# Designing a minibinder against a kinesin light chain

The target, a kinesin light chain from Rotaria (possibly a single domain of it): MRQKFLHENYLDLADSYHSIGSLHSDIVNYLKALDFYDRALKISEKTLPENHPVVAATYRDIGTVYNHMGNYSEALKFHDTALKIKENVLPDNHSDIATSCDSIGSVYNNMGNYSKALEFTIKHAK

The starting binder, 63 residues long: MSKREEKIKEDMKEIGDELKEEAKELLKLLRKTGGHGNDRIYERIYRIYYKLVNALRKIEALE

Structure prediction before any mutation:
Amino acid sequence: MRQKFLHENYLDLADSYHSIGSLHSDIVNYLKALDFYDRALKISEKTLPENHPVVAATYRDIGTVYNHMGNYSEALKFHDTALKIKENVLPDNHSDIATSCDSIGSVYNNMGNYSKALEFTIKHAK
Amino acid sequence: MSKREEKIKEDMKEIGDELKEEAKELLKLLRKTGGHGNDRIYERIYRIYYKLVNALRKIEALE
């Protein structure tokens, strides 16, 4: 009971920090978005396995923020981390994997690497 | 009582204090938008605020 209650509280806190991060991202407050996503990750490390879908969602959102900021190397790093987590726990044709591939394609498109962008778009279409 | 349990309680109190501060900042943001800018953003701020208040209530119940 005490262990379960602590896990539920940490998950609620992580979800709260993640939601605040998403709000800041939507209002173009990118540094605060990253700060709150980091807080969400730190709480998740205490209560969730590192391959949990919530962790993957947070890495994806961090990658999206870095893409918006033009920090493409960090964007690719975080999106790849999210993709690898999803590949470990989801079947190959899962829509969440396709979403990660689209995110990576978006980063390559912003970099002007259109051949790589197309490659990742085609990868998920199958 | 163990040192691990003391650390968990102190950690939760620290998180609770941070949640209180963020709830205050969300209320300030709510007032700045005035409800006229973007209704979707206004509603998201409001829902996040209530989620934070509920999380804080659960943290206080641990004691």

The site is a helical surface on which the target's Tyr10, Leu13, Tyr17, Ile20 and Leu23 offer hydrophobic packing. The binder lays two helices across it. Its first helix forms salt bridges with the target's Arg39 and Lys46, and its second with the target's Asp12, Asp15 and Asp26.

All complexes here are modelled, and all binding outcomes are predicted from them, not measured. Each design is made from the current lead, the best design so far, which is initially the starting binder.

## The central patch and its acidic edge

Would swapping the current lead for the M12K/I15M/K51Q design improve our hit against the target? No, the prediction is a setback. In the lead's first helix, Met12 and Ile15 both rest on the target's Leu13, while Lys51 in the second helix pairs with the target's Asp15. The new design has no reliably modelled pose. Putting a charge into a hydrophobic patch is a plausible cost, but the three replacements cannot be separated.

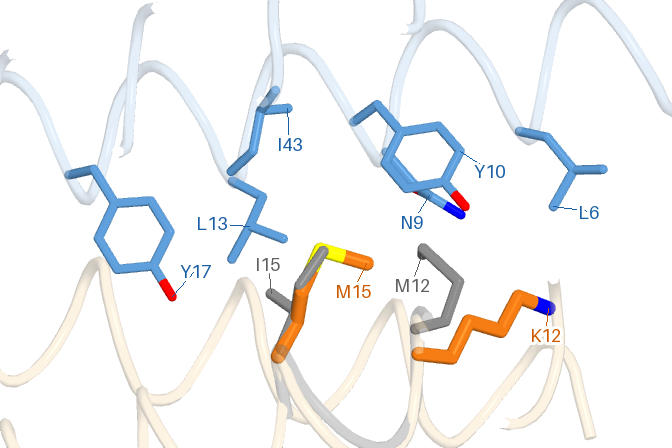
Binder replacements I15M and M12K near the target's Tyr10, Leu13 and Tyr17, with old side chains gray, new ones orange and target residues blue. Dashes in these pictures mark polar contacts in a single prediction; the text goes by what most predictions agree on, which may be fewer bonds.

In which direction does K9E/I15Q/K58H shift affinity for the target? Downward; predicted affinity drops. The binder's Lys9 has no lasting target contact, but its Ile15 sits against the target's Leu13, Tyr17 and Ile43, and its Lys58 pairs with the target's Asp12. The design's placement becomes uncertain. Polar glutamine may suit that patch poorly, and a mostly neutral histidine may give up the salt bridge.

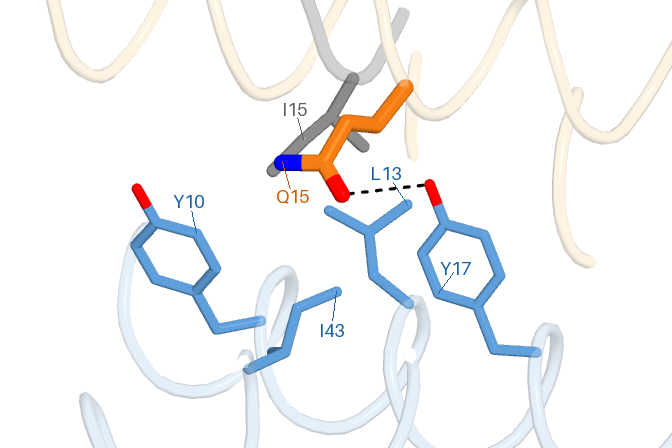
I15Q beside the target's Tyr10, Leu13, Tyr17 and Ile43.

Does L52Y compromise recognition of the target? Yes, recognition is predicted to suffer. Leu52, in the binder's second helix, lies against the target's Ser16 and Ile20. With tyrosine there, no dependable complex emerges, suggesting that the larger ring and its hydroxyl are hard to accommodate.

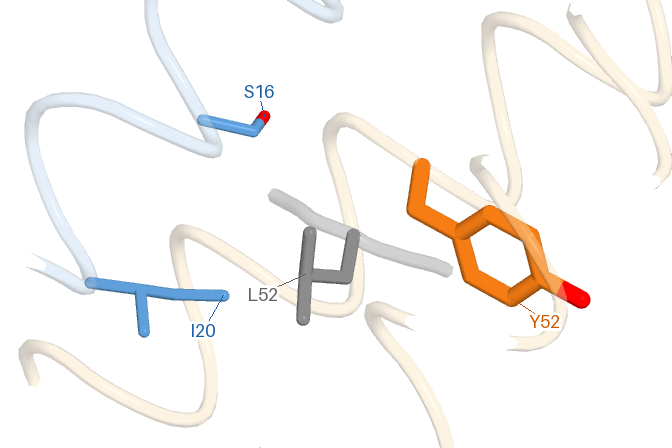
L52Y beside the target's Ser16 and Ile20.

Would the K51M design make a better hit than the current lead? No, it is predicted to be a lateral change, and the lead stays. The binder's Lys51 forms a salt bridge with the target's Asp15 and touches its Ser16. Methionine simply leans on Asp15, and the binder's Leu52 loses its contact with Ser16. The salt bridge appears replaceable here, perhaps because packing compensates.

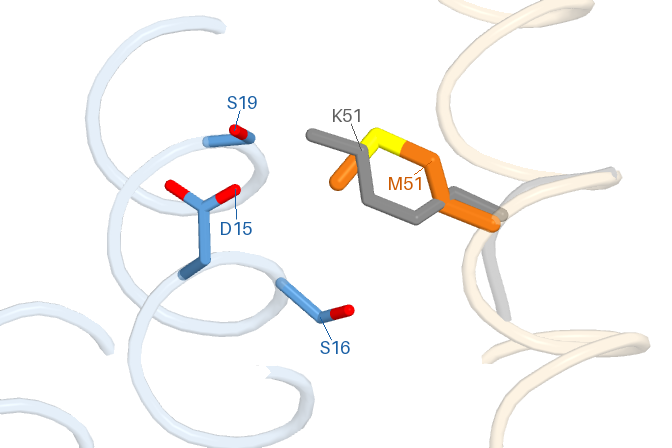
K51M with the target's Asp15, Ser16 and Ser19.

## Around the target's Tyr17, Phe36 and Arg39

Which way does E22D move affinity? Downward; affinity is expected to fall. Glu22, in the binder's first helix, packs against the target's Ile20 and Phe36, whereas the aspartate design cannot be placed with confidence. Aspartate keeps the charge but is one methylene shorter, so reach probably matters.

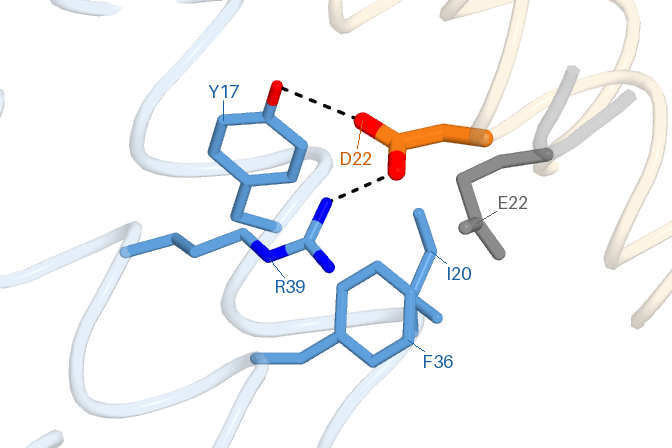
E22D with the target's Tyr17, Ile20, Phe36 and Arg39.

Does E18T/E22S/I59L impair recognition? Yes, modelled recognition is compromised. The lead's Glu18 hydrogen-bonds to the target's Tyr17 and pairs with its Arg39, and the lead's Ile59 touches the target's Leu13. The design shortens and neutralizes both Glu18 and Glu22, and it yields no trustworthy pose. No single replacement can be blamed.

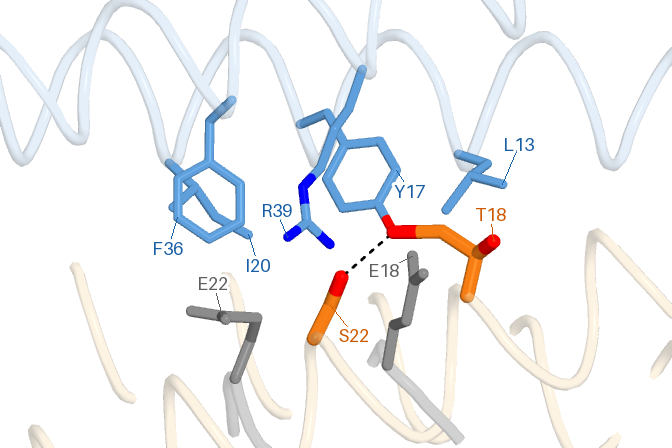
E22S and E18T near the target's Tyr17, Ile20, Phe36 and Arg39.

Would trading the current lead for the E18S design improve our hit? No, the computed result is about level, and the replacement is not kept. Serine loses the salt bridge but hydrogen-bonds to both Tyr17 and Arg39 of the target. Elsewhere, the binder's Leu52 leaves the target's Ser16. Hydrogen bonding without a charge seems sufficient at position 18.

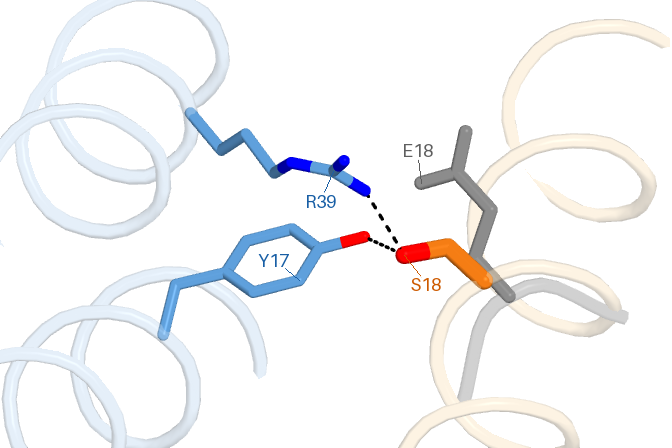
E18S beside the target's Tyr17 and Arg39.

In which direction does D11E/E22D/L30Y shift affinity? Downward; predicted affinity declines. The binder's Asp11 hydrogen-bonds to the target's Tyr10 and pairs with its Lys46, while the binder's Leu30 makes no consistent target contact. The new pose is too uncertain to interpret. E22D is unfavorable alone and could account for the loss.

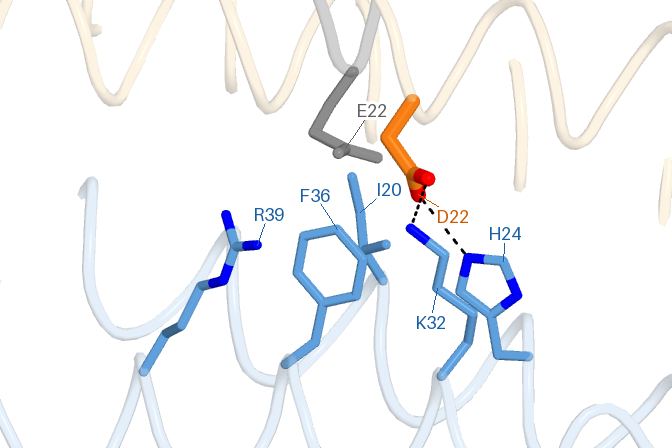
E22D among the target's Ile20, His24, Lys32 and Phe36.

Does D11E/E22D/G34K compromise recognition? Yes, recognition is expected to weaken. Gly34 lies in a binder loop without a regular target partner, and again no reliable pose emerges. The shared E22D remains a suspect, so these designs say little about lengthening the binder's Asp11.

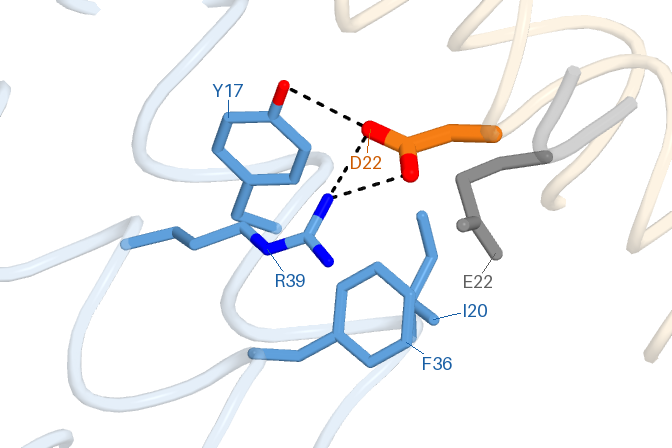
E22D near the target's Tyr17, Ile20, Phe36 and Arg39.

## Around the target's Asp12 and Leu13

Would swapping the current lead for the A55D design improve our hit? Yes, a large improvement is predicted, and this design becomes the current lead. Ala55, in the binder's second helix, only grazes the target's Leu13. Aspartate sits near the target's Asp12, a like-charge pairing that does not explain the gain.

Elsewhere, the binder's Lys51 gains hydrogen bonds to the target's Ser16 and Asp12 backbone, and the binder's Glu5 pairs with the target's Arg2, although the binder's Leu52 loses Ser16. The aspartate may act indirectly, by orienting Lys51 one helical turn away or by shifting how the binder sits.

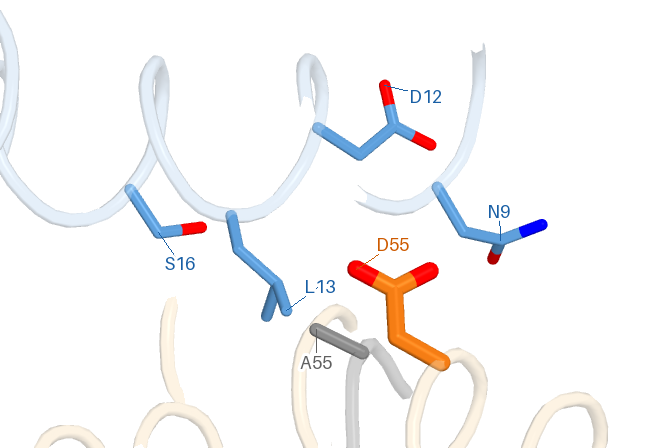
A55D with the target's Asn9, Asp12, Leu13 and Ser16.

Which way does R31Y/I59F/E63L move affinity? Downward; predicted affinity drops sharply. Binder position 31 makes no steady contact before or after. At 59, isoleucine touches the target's Asn9, whereas phenylalanine rests on its Leu13. At the binder's C-terminus, a backbone hydrogen bond to the target's Arg2 disappears. Despite some new packing elsewhere, the binder's Glu5 loses the target's Arg2 and Leu6, and its Asp11 loses the target's Tyr10. This end of the interface may be unsettled.

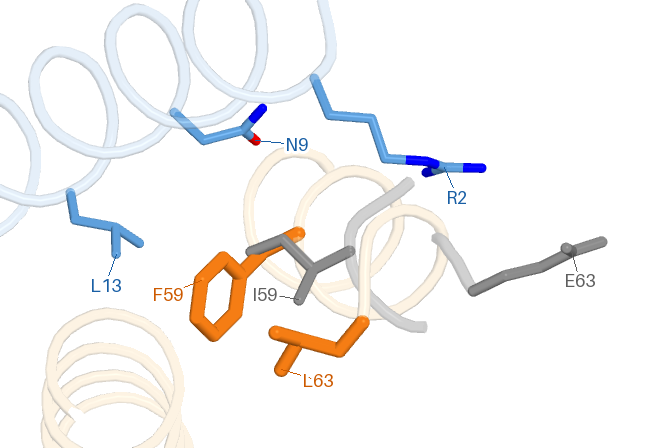
I59F and E63L near the target's Arg2, Asn9 and Leu13.

## From the target's Ser16 to its Asp26

Does L19I/E22D/A23L harm recognition? Yes, modelled recognition is severely compromised. The lead's Leu19 covers the target's Ser16, Tyr17 and Ile20, but isoleucine misses Ser16. The binder's new Leu23 packs against Ile20, which alanine only brushes, while its Leu26 loses that contact and its Ile41 gains the target's Leu23. Aspartate at 22 retains the target partners that glutamate has in this lead: His24, Lys32 and Phe36. Disturbed packing around Ile20 is a possible cause, though no replacement is isolated.

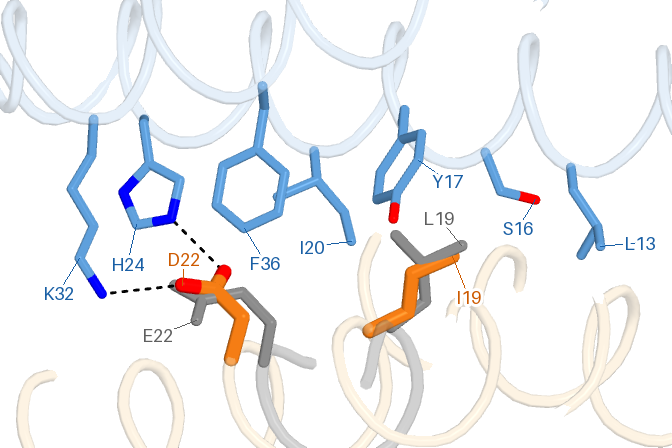
E22D and L19I with the target's Ser16, Tyr17, Ile20, His24, Lys32 and Phe36.

Would the M1E/I48L/K51V design improve on the current lead? No, a major setback is predicted. Binder position 1 loses a glancing contact with the target's Arg2. Leucine at 48 keeps the target's Ser19 and Ile20 and adds its Ser16. Valine at 51 cannot reproduce lysine's hydrogen bonds to the target's Ser16 and Asp12 backbone, which may be the main cost, though the binder's Leu26 also parts from Ile20.

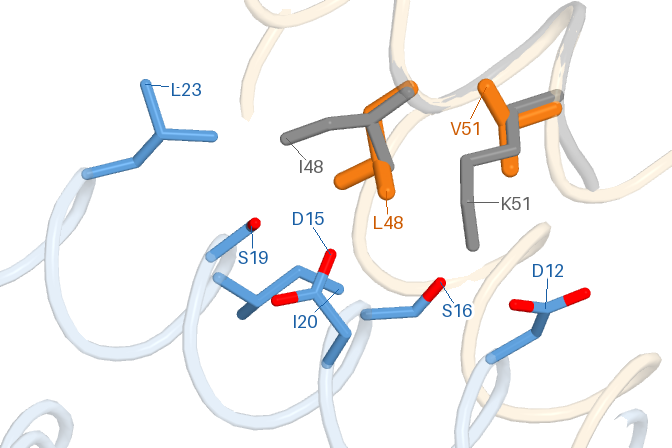
I48L and K51V beside the target's Asp12, Ser16, Ser19 and Ile20.

In which direction does R44K shift affinity? Downward; computed affinity falls. At this position in the binder's second helix, both arginine and lysine lie on the target's Leu23 and pair with its Asp26. The contacts do not explain the difference.

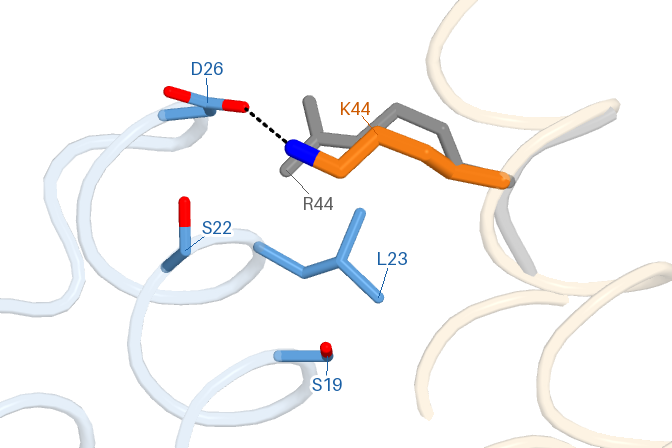
R44K with the target's Ser19, Ser22, Leu23 and Asp26.

## Across both binder helices

Does I59F alone compromise recognition? Yes, predicted recognition suffers greatly. The side chain again moves from the target's Asn9 to its Leu13, and the binder's Glu5 and Asp11 lose the same contacts as in R31Y/I59F/E63L. New links from the binder's Asp55 and Lys58 to the target's Ser16 and Asp12, respectively, do not compensate. In this lead, the bulky ring may displace the start of the first helix.

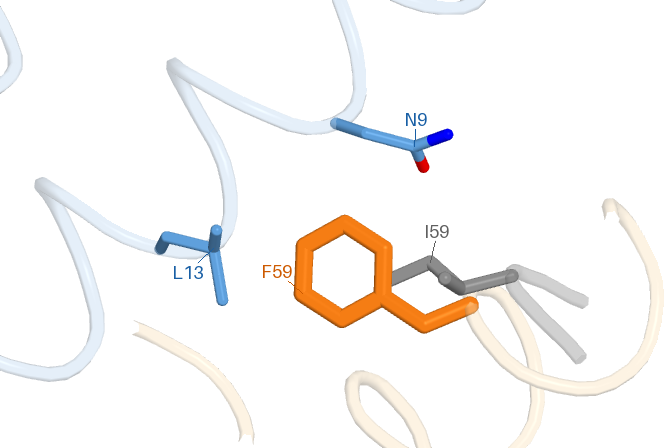
I59F beside the target's Asn9 and Leu13.

Would exchanging the current lead for E22F/I41V/K51D improve our hit? No, the expected setback is large. The design removes the binder's Glu22, with its polar links to the target's His24 and Lys32, and trims its Ile41, which only skims the target's Leu23 and Ile27. It also puts an acid at 51, near the target's Asp12 and Asp15. Repulsion is plausible, but there is no credible pose to confirm it.

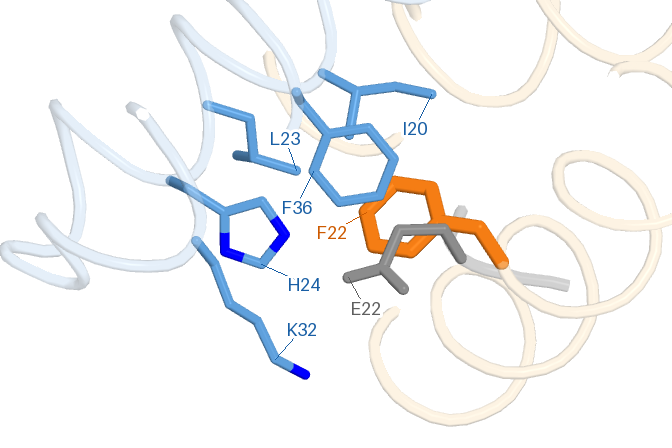
E22F among the target's Ile20, His24, Lys32 and Phe36.

Which way does I15V/R44K/I59F shift affinity? Upward; predicted affinity rises, and this design becomes the current lead. The binder's Val15 keeps the target's Leu13 and Tyr17 and adds its Ile43. Lysine at 44 retains the target's Leu23 and Asp26 and hydrogen-bonds to its Ser22. Phenylalanine at 59 trades the target's Asn9 for its Tyr10 and Leu13. The binder's Ile8, Met12 and Leu19 gain packing on the target's Lys46, Ile43 and Leu13, respectively, as contacts with the target's Arg2 and Leu6 are lost.

R44K and I59F are each unfavorable alone, so the effects depend on context. The smaller valine may leave room for the ring around Leu13, but no design tests I15V by itself.

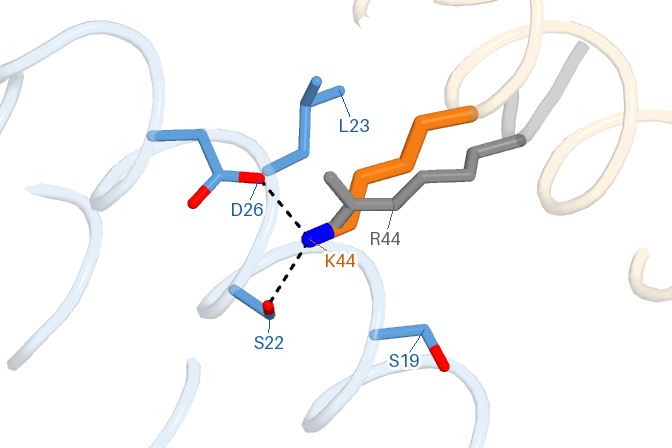
R44K near the target's Ser19, Ser22, Leu23 and Asp26.

Does D55K compromise recognition of the target? Yes, recognition is predicted to worsen, and aspartate stays. Lysine removes the like-charge pairing with the target's Asp12, hydrogen-bonds to that residue's backbone and to the target's Ser16, and pairs with the target's Asp15. However, the binder's Lys51 loses its own bridge to Asp15, and its Ile8 and Met12 lose the target's Lys46 and Ile43. The neighboring lysines may compete where aspartate would support Lys51.

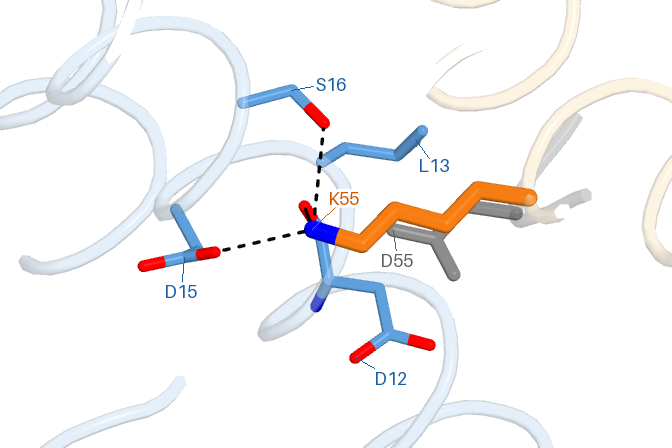
D55K with the target's Asp12, Leu13, Asp15 and Ser16.

## The whole interface

The best design overall carries I15V/R44K/A55D/I59F. It has a confidently modelled interface and is predicted to bind far better than the starting binder.

Its sequence: MSKREEKIKEDMKEVGDELKEEAKELLKLLRKTGGHGNDRIYEKIYRIYYKLVNDLRKFEALE

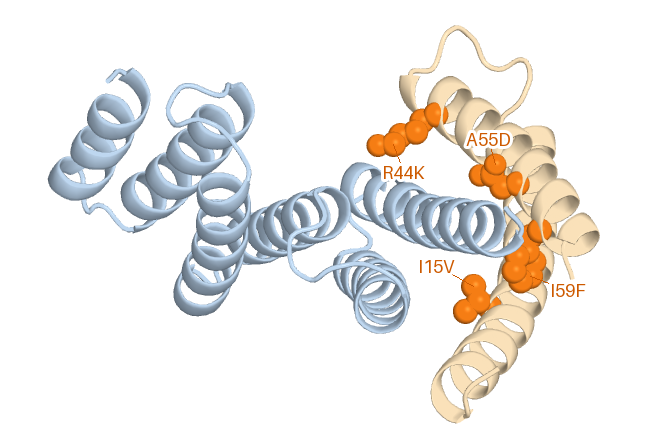
The final complex, with the target pale blue, the binder pale orange and side chains that differ from the start as orange spheres.

The predictions favor a hydrophobic center, with the binder's Met12, Val15, Leu19 and Phe59 surrounding the target's Leu13, and its Ile45 and Ile48 covering the target's Leu23. Side chains are best chosen together: phenylalanine at 59 and lysine at 44 are favored only in combination with each other and with valine at 15.

Around that center, the favored binder sets Asp11 against the target's Lys46, and positive side chains at 44 and 51 against the target's Asp26 and Asp15. It keeps glutamate's reach at 22 and a hydrogen-bonding side chain at 18, where serine also serves. Aspartate at 55 gives the clearest single predicted gain, despite the acid facing it.

The predictions disfavor aspartate at 22, tyrosine at 52 and lysine in place of aspartate at 55. Less certainly, since the evidence comes from combined replacements, they argue against charged or polar side chains at 12 and 15, and against valine or aspartate at 51.